The target is the CagY family CD-EC repeat-containing protein from Helicobacter pylori.

Target sequence: TPEARKLLEEAKESVKAYKDCVSRARNEKEKKECEKLLTPEARKLLEQEVKKSVKAYLDCVSRARNEKEKQECEKLLTPEARKLLENQALDCLKNAKTEAEKKRCVKDLPKDLQKKVLAKESVRVYLDCVSKAKNEAERKECEKLLTPEARKLLEEAKESVKAYKDCV

Starting minibinder: SREEYERLKREAVERAAGVMPPEAAELFRRAVEEIIEEARRRGVRPEESAIVLIAAIIYAPYLRSEEEVREFARILRGVVRNQ

This is the structural model for those sequences.
Amino acid sequence: TPEARKLLEEAKESVKAYKDCVSRARNEKEKKECEKLLTPEARKLLEQEVKKSVKAYLDCVSRARNEKEKQECEKLLTPEARKLLENQALDCLKNAKTEAEKKRCVKDLPKDLQKKVLAKESVRVYLDCVSKAKNEAERKECEKLLTPEARKLLEEAKESVKAYKDCV
Amino acid sequence: SREEYERLKREAVERAAGVMPPEAAELFRRAVEEIIEEARRRGVRPEESAIVLIAAIIYAPYLRSEEEVREFARILRGVVRNQ
Repeated sequence: TPEARKLLEEAKESVKAYKDCVSRARNEKEKKECEKLLTPEARKLLEQEVKKSVKAYLDCVSRARNEKEKQECEKLLTPEARKLLENQALDCLKNAKTEAEKKRCVKDLPKDLQKKVLAKESVRVYLDCVSKAKNEAERKECEKLLTPEARKLLEEAKESVKAYKDCV
Repeated sequence: SREEYERLKREAVERAAGVMPPEAAELFRRAVEEIIEEARRRGVRPEESAIVLIAAIIYAPYLRSEEEVREFARILRGVVRNQ
């Protein structure tokens, strides 16, 4: 109907303004401020776009015959879609009980995202282990849960807060 | 200085909270501040308190609900209390 078309066009303009704002943003705080440009209808439209991007990617991967074709599928992922996949994989890993289940959680992800997700899960398991440790020996045992990638992630984060340590 | 320490702490917390839904972000800010203050009262070394900020930076992008923030906070409180 004419009214429905006007509402849709307004939502599209809102999504466009949001994307332009995000493209100009220099940090995560500025990207968050861009969300003020999203009307409720625009937010729904963006969510639909993200879901379509994820579906297109997964369909593409399922048809891929080799690694090069899988890599081409990554072009179908918007930044928001990559984030959705990452979050879904982390939810999946949080509930996985076996190594086979964990592998299924990440098997369809881009390789860089697989490494990132698994490293973050390793850090989570490590921190949970430390939170239950009663002495230094038990805390040391928890370090066995850190993959090399997780250790790298922790070291990078330490560099981010080194100014904090220098102030104390 | 104390001023610089408080600014860096606020900046790290706001950086982390900025990627969350509003309701989760508010709970996150409150939880992290309370955990750091508890660490100070317990005499936890500055290096151990920095772990809270490190964890916040790593996990903020993955905390999407108040429930997830509460679970994360519970883990961090345990880390602080076992020091």

Every structure and outcome here comes from computational prediction, not measurement.

Q: Is the Y5N+Q83E variant predicted to outperform the starting design, our first parent?

A: No, it is predicted to underperform. Y5, in the binder's first helix, rests against the target's Y164, while the terminal Q83 has no steady partner. The variant has no reliable placement on the target. Losing the aromatic ring may be the cause, though the edits are not separated.

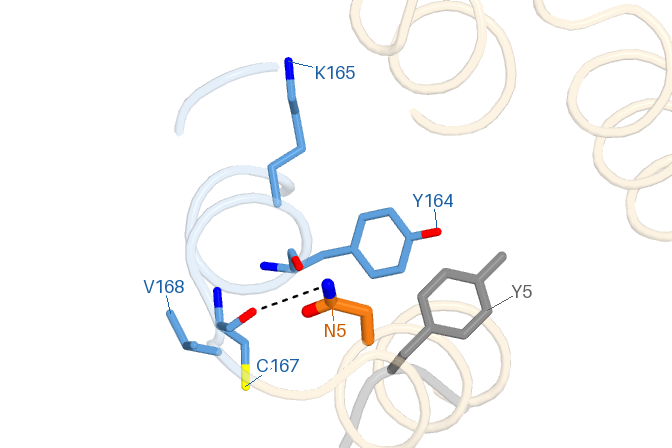
Y5N beside the target's Y164 and V168, with the old side chain gray, the new one orange and target residues blue. Here and below, any dashes link polar atoms that lie close in one sampled model; the description keeps to bonds found in a majority of the models.

Q: Relative to the parent, is E71M+I75K a tighter or a looser binder in the model?

A: Looser. Both edits fall in the binder's fourth helix, where E71 makes no lasting contact and I75 lies against the target's L127 and S131. No dependable pose emerges, perhaps because a charged lysine is a poor partner for that leucine.

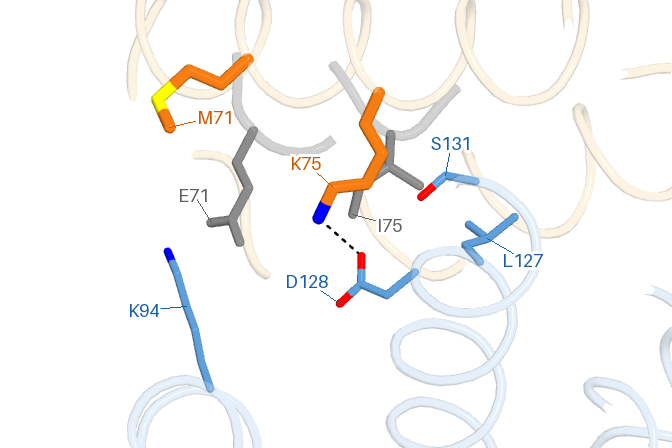
I75K and E71M with the target's K94, L127, D128 and S131.

Q: What does I54Q+N82S do to predicted affinity?

A: It raises it greatly, and this variant becomes the parent. In the third helix, Q54 keeps the isoleucine's contacts with the target's A157 and K158 and also reaches V161. The shorter S82 hydrogen-bonds to the target backbone at V130 instead of A133, while its own backbone still bonds to R139. Binder Y62 also gains a hydrogen bond to the target's K120. Either edit could be responsible.

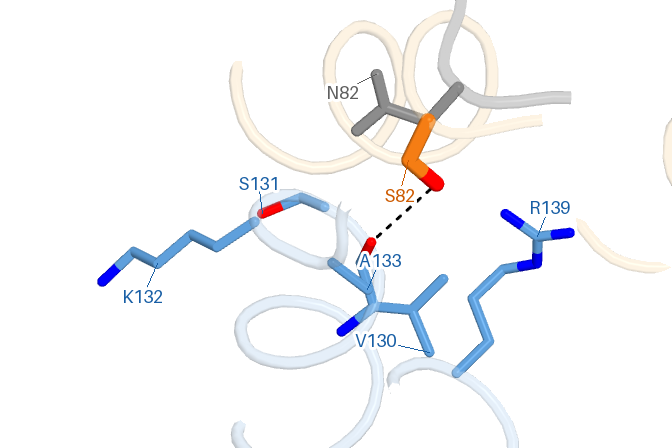
N82S near the target's V130, A133 and R139.

Q: Does F72S+V79A beat the new parent in predicted binding?

A: No, it falls far short. Both fourth-helix residues touch the target's L127, and V79 also covers V130 and S131. Shrinking them probably strips nonpolar surface from this patch, and the model cannot settle on a pose.

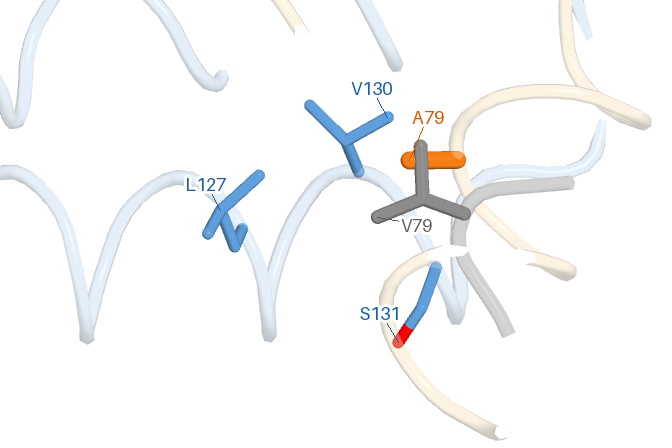
V79A facing the target's L127, V130 and S131.

Q: Is M20Y+Y62P expected to bind more tightly or more loosely than the parent?

A: Much more loosely, with no trustworthy pose. The loop residue M20 only grazes the target's K32, but Y62 hydrogen-bonds to the target's E86 and K120 and leans on L90. Proline cannot make those side-chain bonds and may distort the third helix.

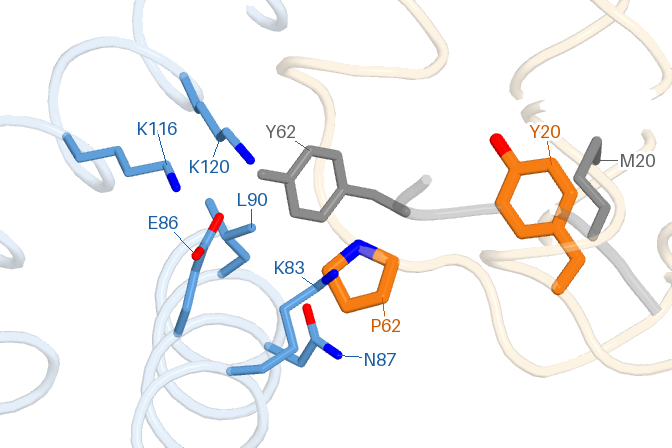
Y62P and M20Y, with the target's E86, L90 and K120 among the residues drawn.

Q: How does L8E+G78Y change predicted affinity?

A: It lowers it sharply. In the parent, first-helix L8 sits against the target's Y164 and C167, and fourth-helix G78 just brushes the target's S131. The variant's placement is uncertain. A charge on a nonpolar patch and a ring in place of glycine are both plausible liabilities.

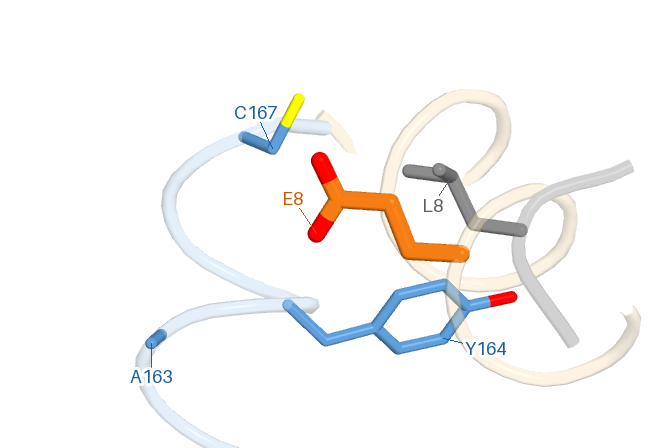
L8E near the target's A163, Y164 and C167, with the variant laid onto the parent's pose.

Q: Does the model favor E47D+G78Q over the parent?

A: No, it does far worse and finds no firm pose. E47, in the third helix, forms a salt bridge with the target's K165. Aspartate keeps the charge but may lack the reach, while glutamine again adds bulk at binder position 78.

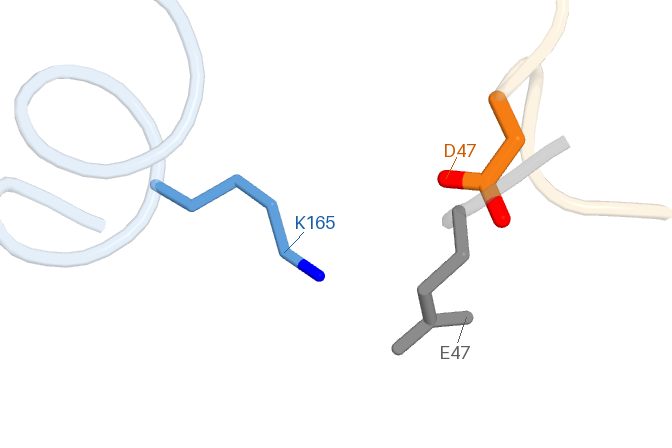
E47D and the target's K165, with the variant laid onto the parent's pose.

Q: Is G78F alone a tighter or a looser binder, by prediction?

A: Far looser, again without a reliable pose. Glycine's light touch on the target's S131 may mean there is little room for a side chain here. Crowding at 78 could therefore also explain the previous two variants.

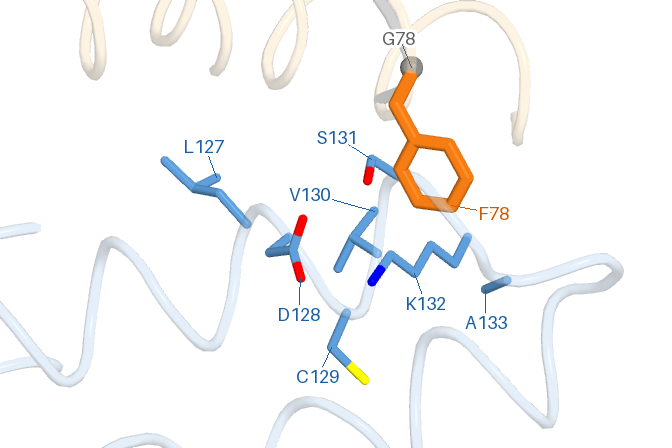
G78F beside target residues L127 to A133, with the variant laid onto the parent's pose.

Q: What happens to computed affinity with A50G?

A: It drops. A50, in the third helix, has only marginal contact with the target's V161, and G50 makes a backbone hydrogen bond to the target's Y164. These contacts don't explain the loss, though glycine's tendency to destabilize helices might.

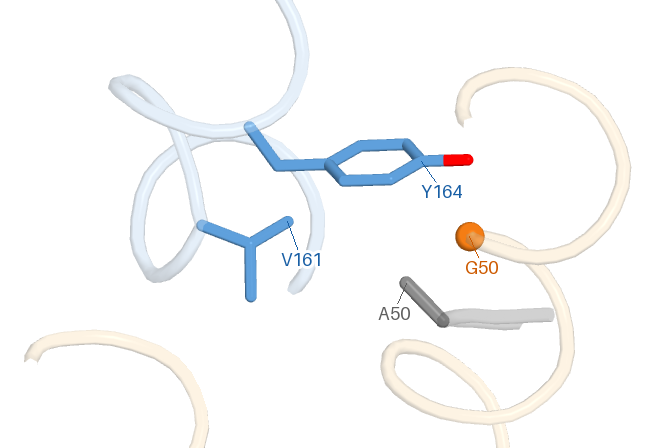
A50G near the target's V161 and Y164.

Q: Is Y62M+V79N predicted to outperform the parent?

A: No, it underperforms badly and cannot be placed with confidence. Methionine lacks the hydroxyl that Y62 offers the target's E86 and K120, and asparagine puts a polar amide where valine meets the target's L127 and V130. Either change could hurt.

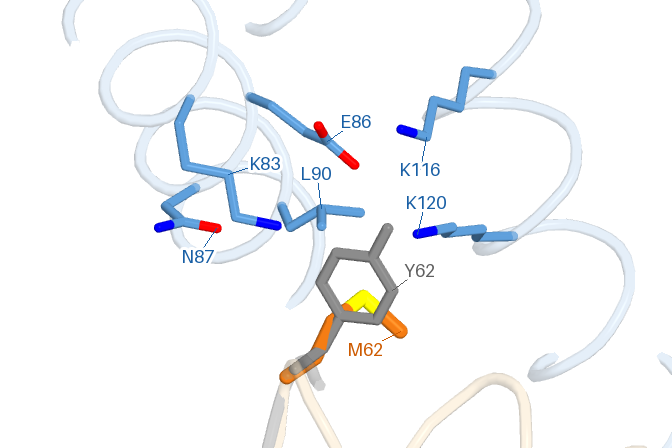
Y62M among the target's E86, N87, L90 and K120.

Q: Does L8A+L76I tighten or loosen modelled binding?

A: It loosens it greatly, leaving the pose unresolved. Alanine is probably too short to replace L8 against the target's Y164 and C167. L76 hardly meets the target's L127, but a beta-branched isoleucine could disturb the fourth helix.

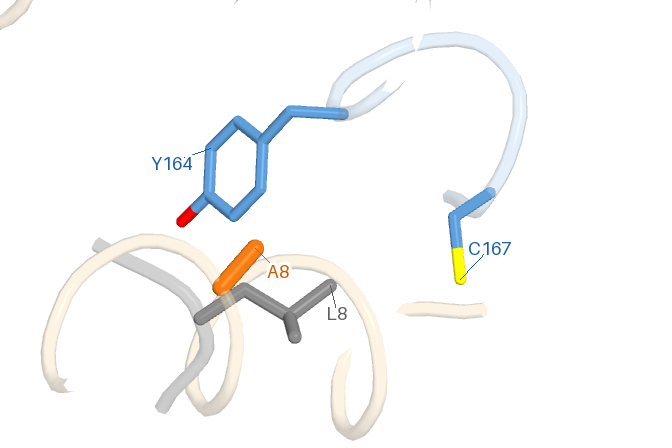
L8A near the target's Y164 and C167, with the variant laid onto the parent's pose.

Q: What does Y5M+V79M do to expected affinity?

A: It lowers it steeply, and no convincing pose appears. Y5 lies against the target's Y164 and V168, and V79 against the target's L127, V130 and S131. Methionine is nonpolar, so shape may matter at one or both sites.

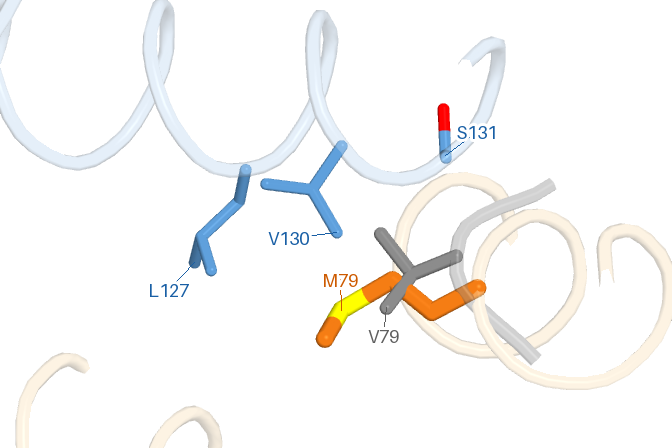
V79M facing the target's L127, V130 and S131.

Q: Does Q54E+S82A improve on the parent's predicted binding?

A: No, it underperforms. E54 still touches the target's A157 and K158 but loses V161. A82 keeps the backbone bond to the target's R139 but has no hydroxyl for V130. Binder I58 gains contact with the target's L153, while Y62 loses its bond to K120. The interactions gained with I54Q+N82S largely vanish, which suggests they matter.

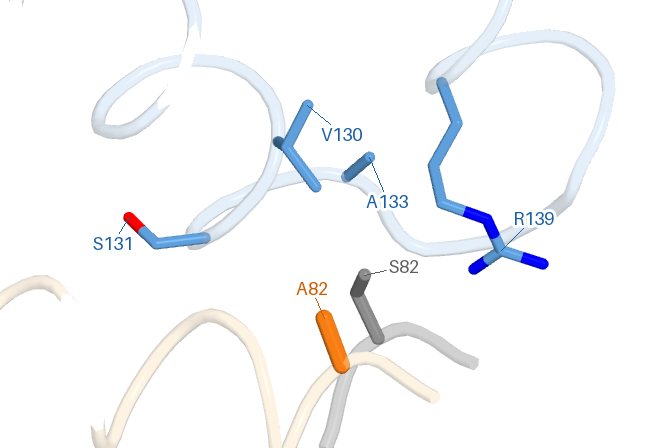
S82A near the target's V130, A133 and R139.

Q: Is A12I+Y59M predicted to be tighter or looser than the parent?

A: Tighter, and it becomes the parent. In the first helix, I12 reaches the target's V161, where alanine had no steady contact. In the third, M59 only skims the target's K120, giving up tyrosine's backbone bonds to K120 and R124 and its packing against V123 and R124.

Elsewhere, binder I51 meets the target's L127, I57 meets A157, and Q54 bonds to the backbone of L154. The helix may be settling into a better fit, though neither edit is tested alone.

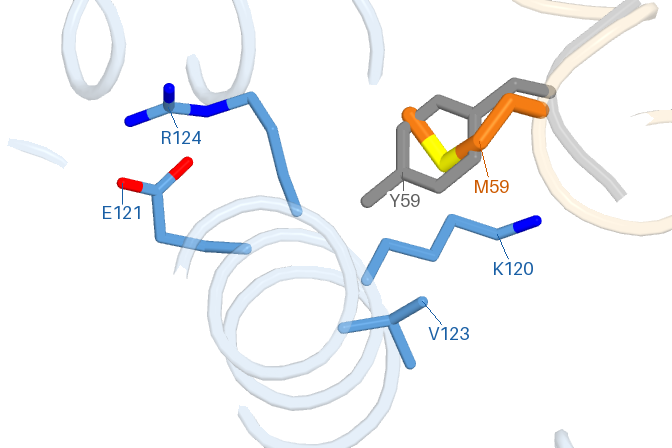
Y59M beside the target's K120, V123 and R124.

Q: How does L53W+G78V affect computed affinity?

A: It lowers it dramatically, with no secure pose. L53, in the third helix, nestles against the target's V161, where tryptophan may be too large. Valine also adds bulk where G78 brushes the target's V130 and S131, a position already shown to be sensitive.

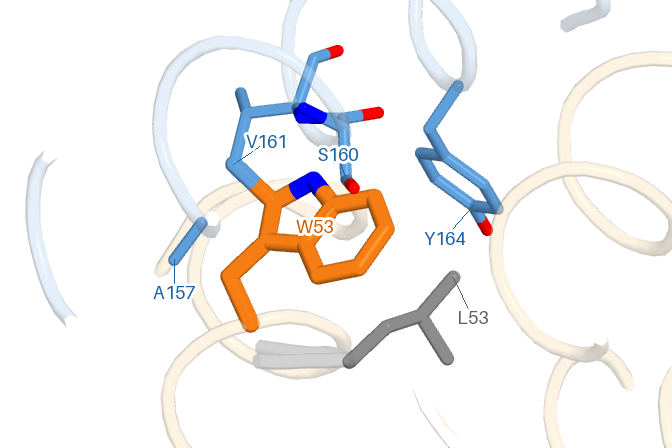
L53W near the target's A157, V161 and Y164.

Q: Is I58T+E68L expected to outperform the parent?

A: No, it does much worse, and its pose is uncertain. I58 fills a nonpolar patch formed by the target's V123, L153, L154 and A157, which smaller, more polar threonine probably suits poorly. In the fourth helix, E68L removes a like charge near the target's D91 but also a salt bridge with K94.

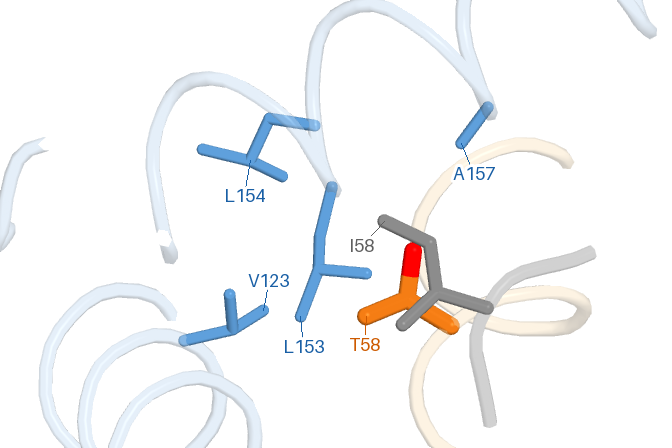
I58T facing the target's V123, L153, L154 and A157.

Q: Is L8Y+R15H a tighter or a looser binder in the model?

A: Neither; predicted affinity roughly matches the parent, which stays. L8 only grazes the target's Y164 in this parent, whereas Y8 packs against V161, A163 and Y164 and bonds to the backbone of S160 and V161. H15 brushes the target's N27 and K29, where arginine had no steady partner. The added contacts bring no clear benefit.

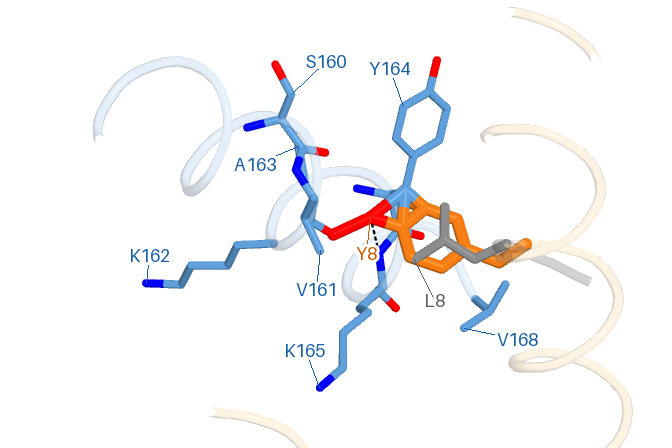
Tyrosine from L8Y beside the target's S160, V161, A163 and Y164.

Q: What does Y62N do to predicted affinity?

A: It raises it, and the edit is kept. Asparagine retains tyrosine's hydrogen bonds to the target's E86 and K120 and its contact with L90, and adds a bond to N87. Binder M59 now rests on the target's R124, and the backbone of P61 bonds to K83. Binder R64 is no longer near the like-charged target K94, though E68 loses its salt bridge there. A compact amide seems to suit this polar site better than a long ring.

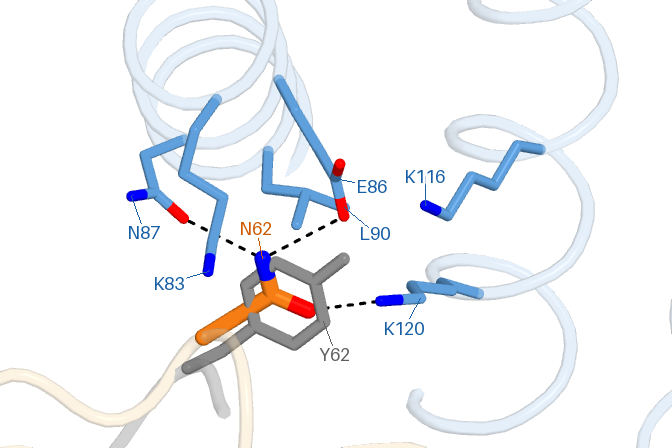
Y62N among the target's K83, E86, N87, L90 and K120.

The best design carries A12I+I54Q+Y59M+Y62N+N82S. It has a confidently modelled interface and is predicted to bind far better than the start.

Final sequence: SREEYERLKREIVERAAGVMPPEAAELFRRAVEEIIEEARRRGVRPEESAIVLQAAIIMAPNLRSEEEVREFARILRGVVRSQ

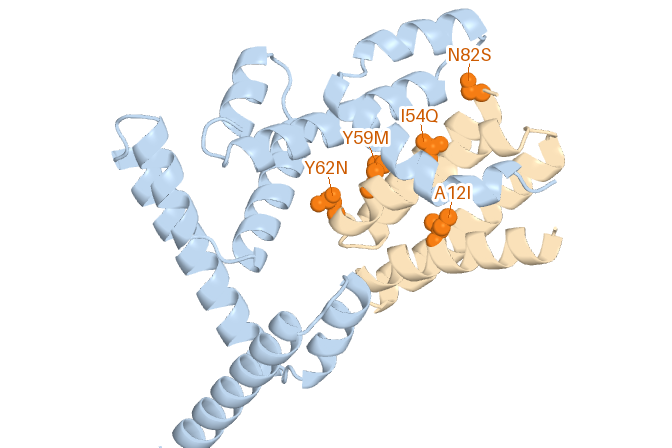
The final complex, with the target pale blue, the binder pale orange and side chains that differ from the start as orange spheres.

The predictions favor well-fitted nonpolar side chains over the target's hydrophobic patches. Binder Y5, L8, I12 and L53 cover the region around the target's V161 and Y164. I57 and I58 meet the patch formed by the target's L153, L154 and A157, while I51, I75 and V79 gather around its L127. Most evidence for these positions comes from paired edits, so their individual roles remain inferences.

Elsewhere, the model prefers neutral polar groups: binder N62 among the target's E86, N87 and K120, Q54 by the backbone of L154, and S82 by the backbone of V130 and A133. Binder R64 and R74 add salt bridges to the target's D91 and D128.

The predictions argue against bulk at binder position 78 and glycine at 50. More tentatively, they discourage shrinking the nonpolar contact residues or replacing them with charged ones.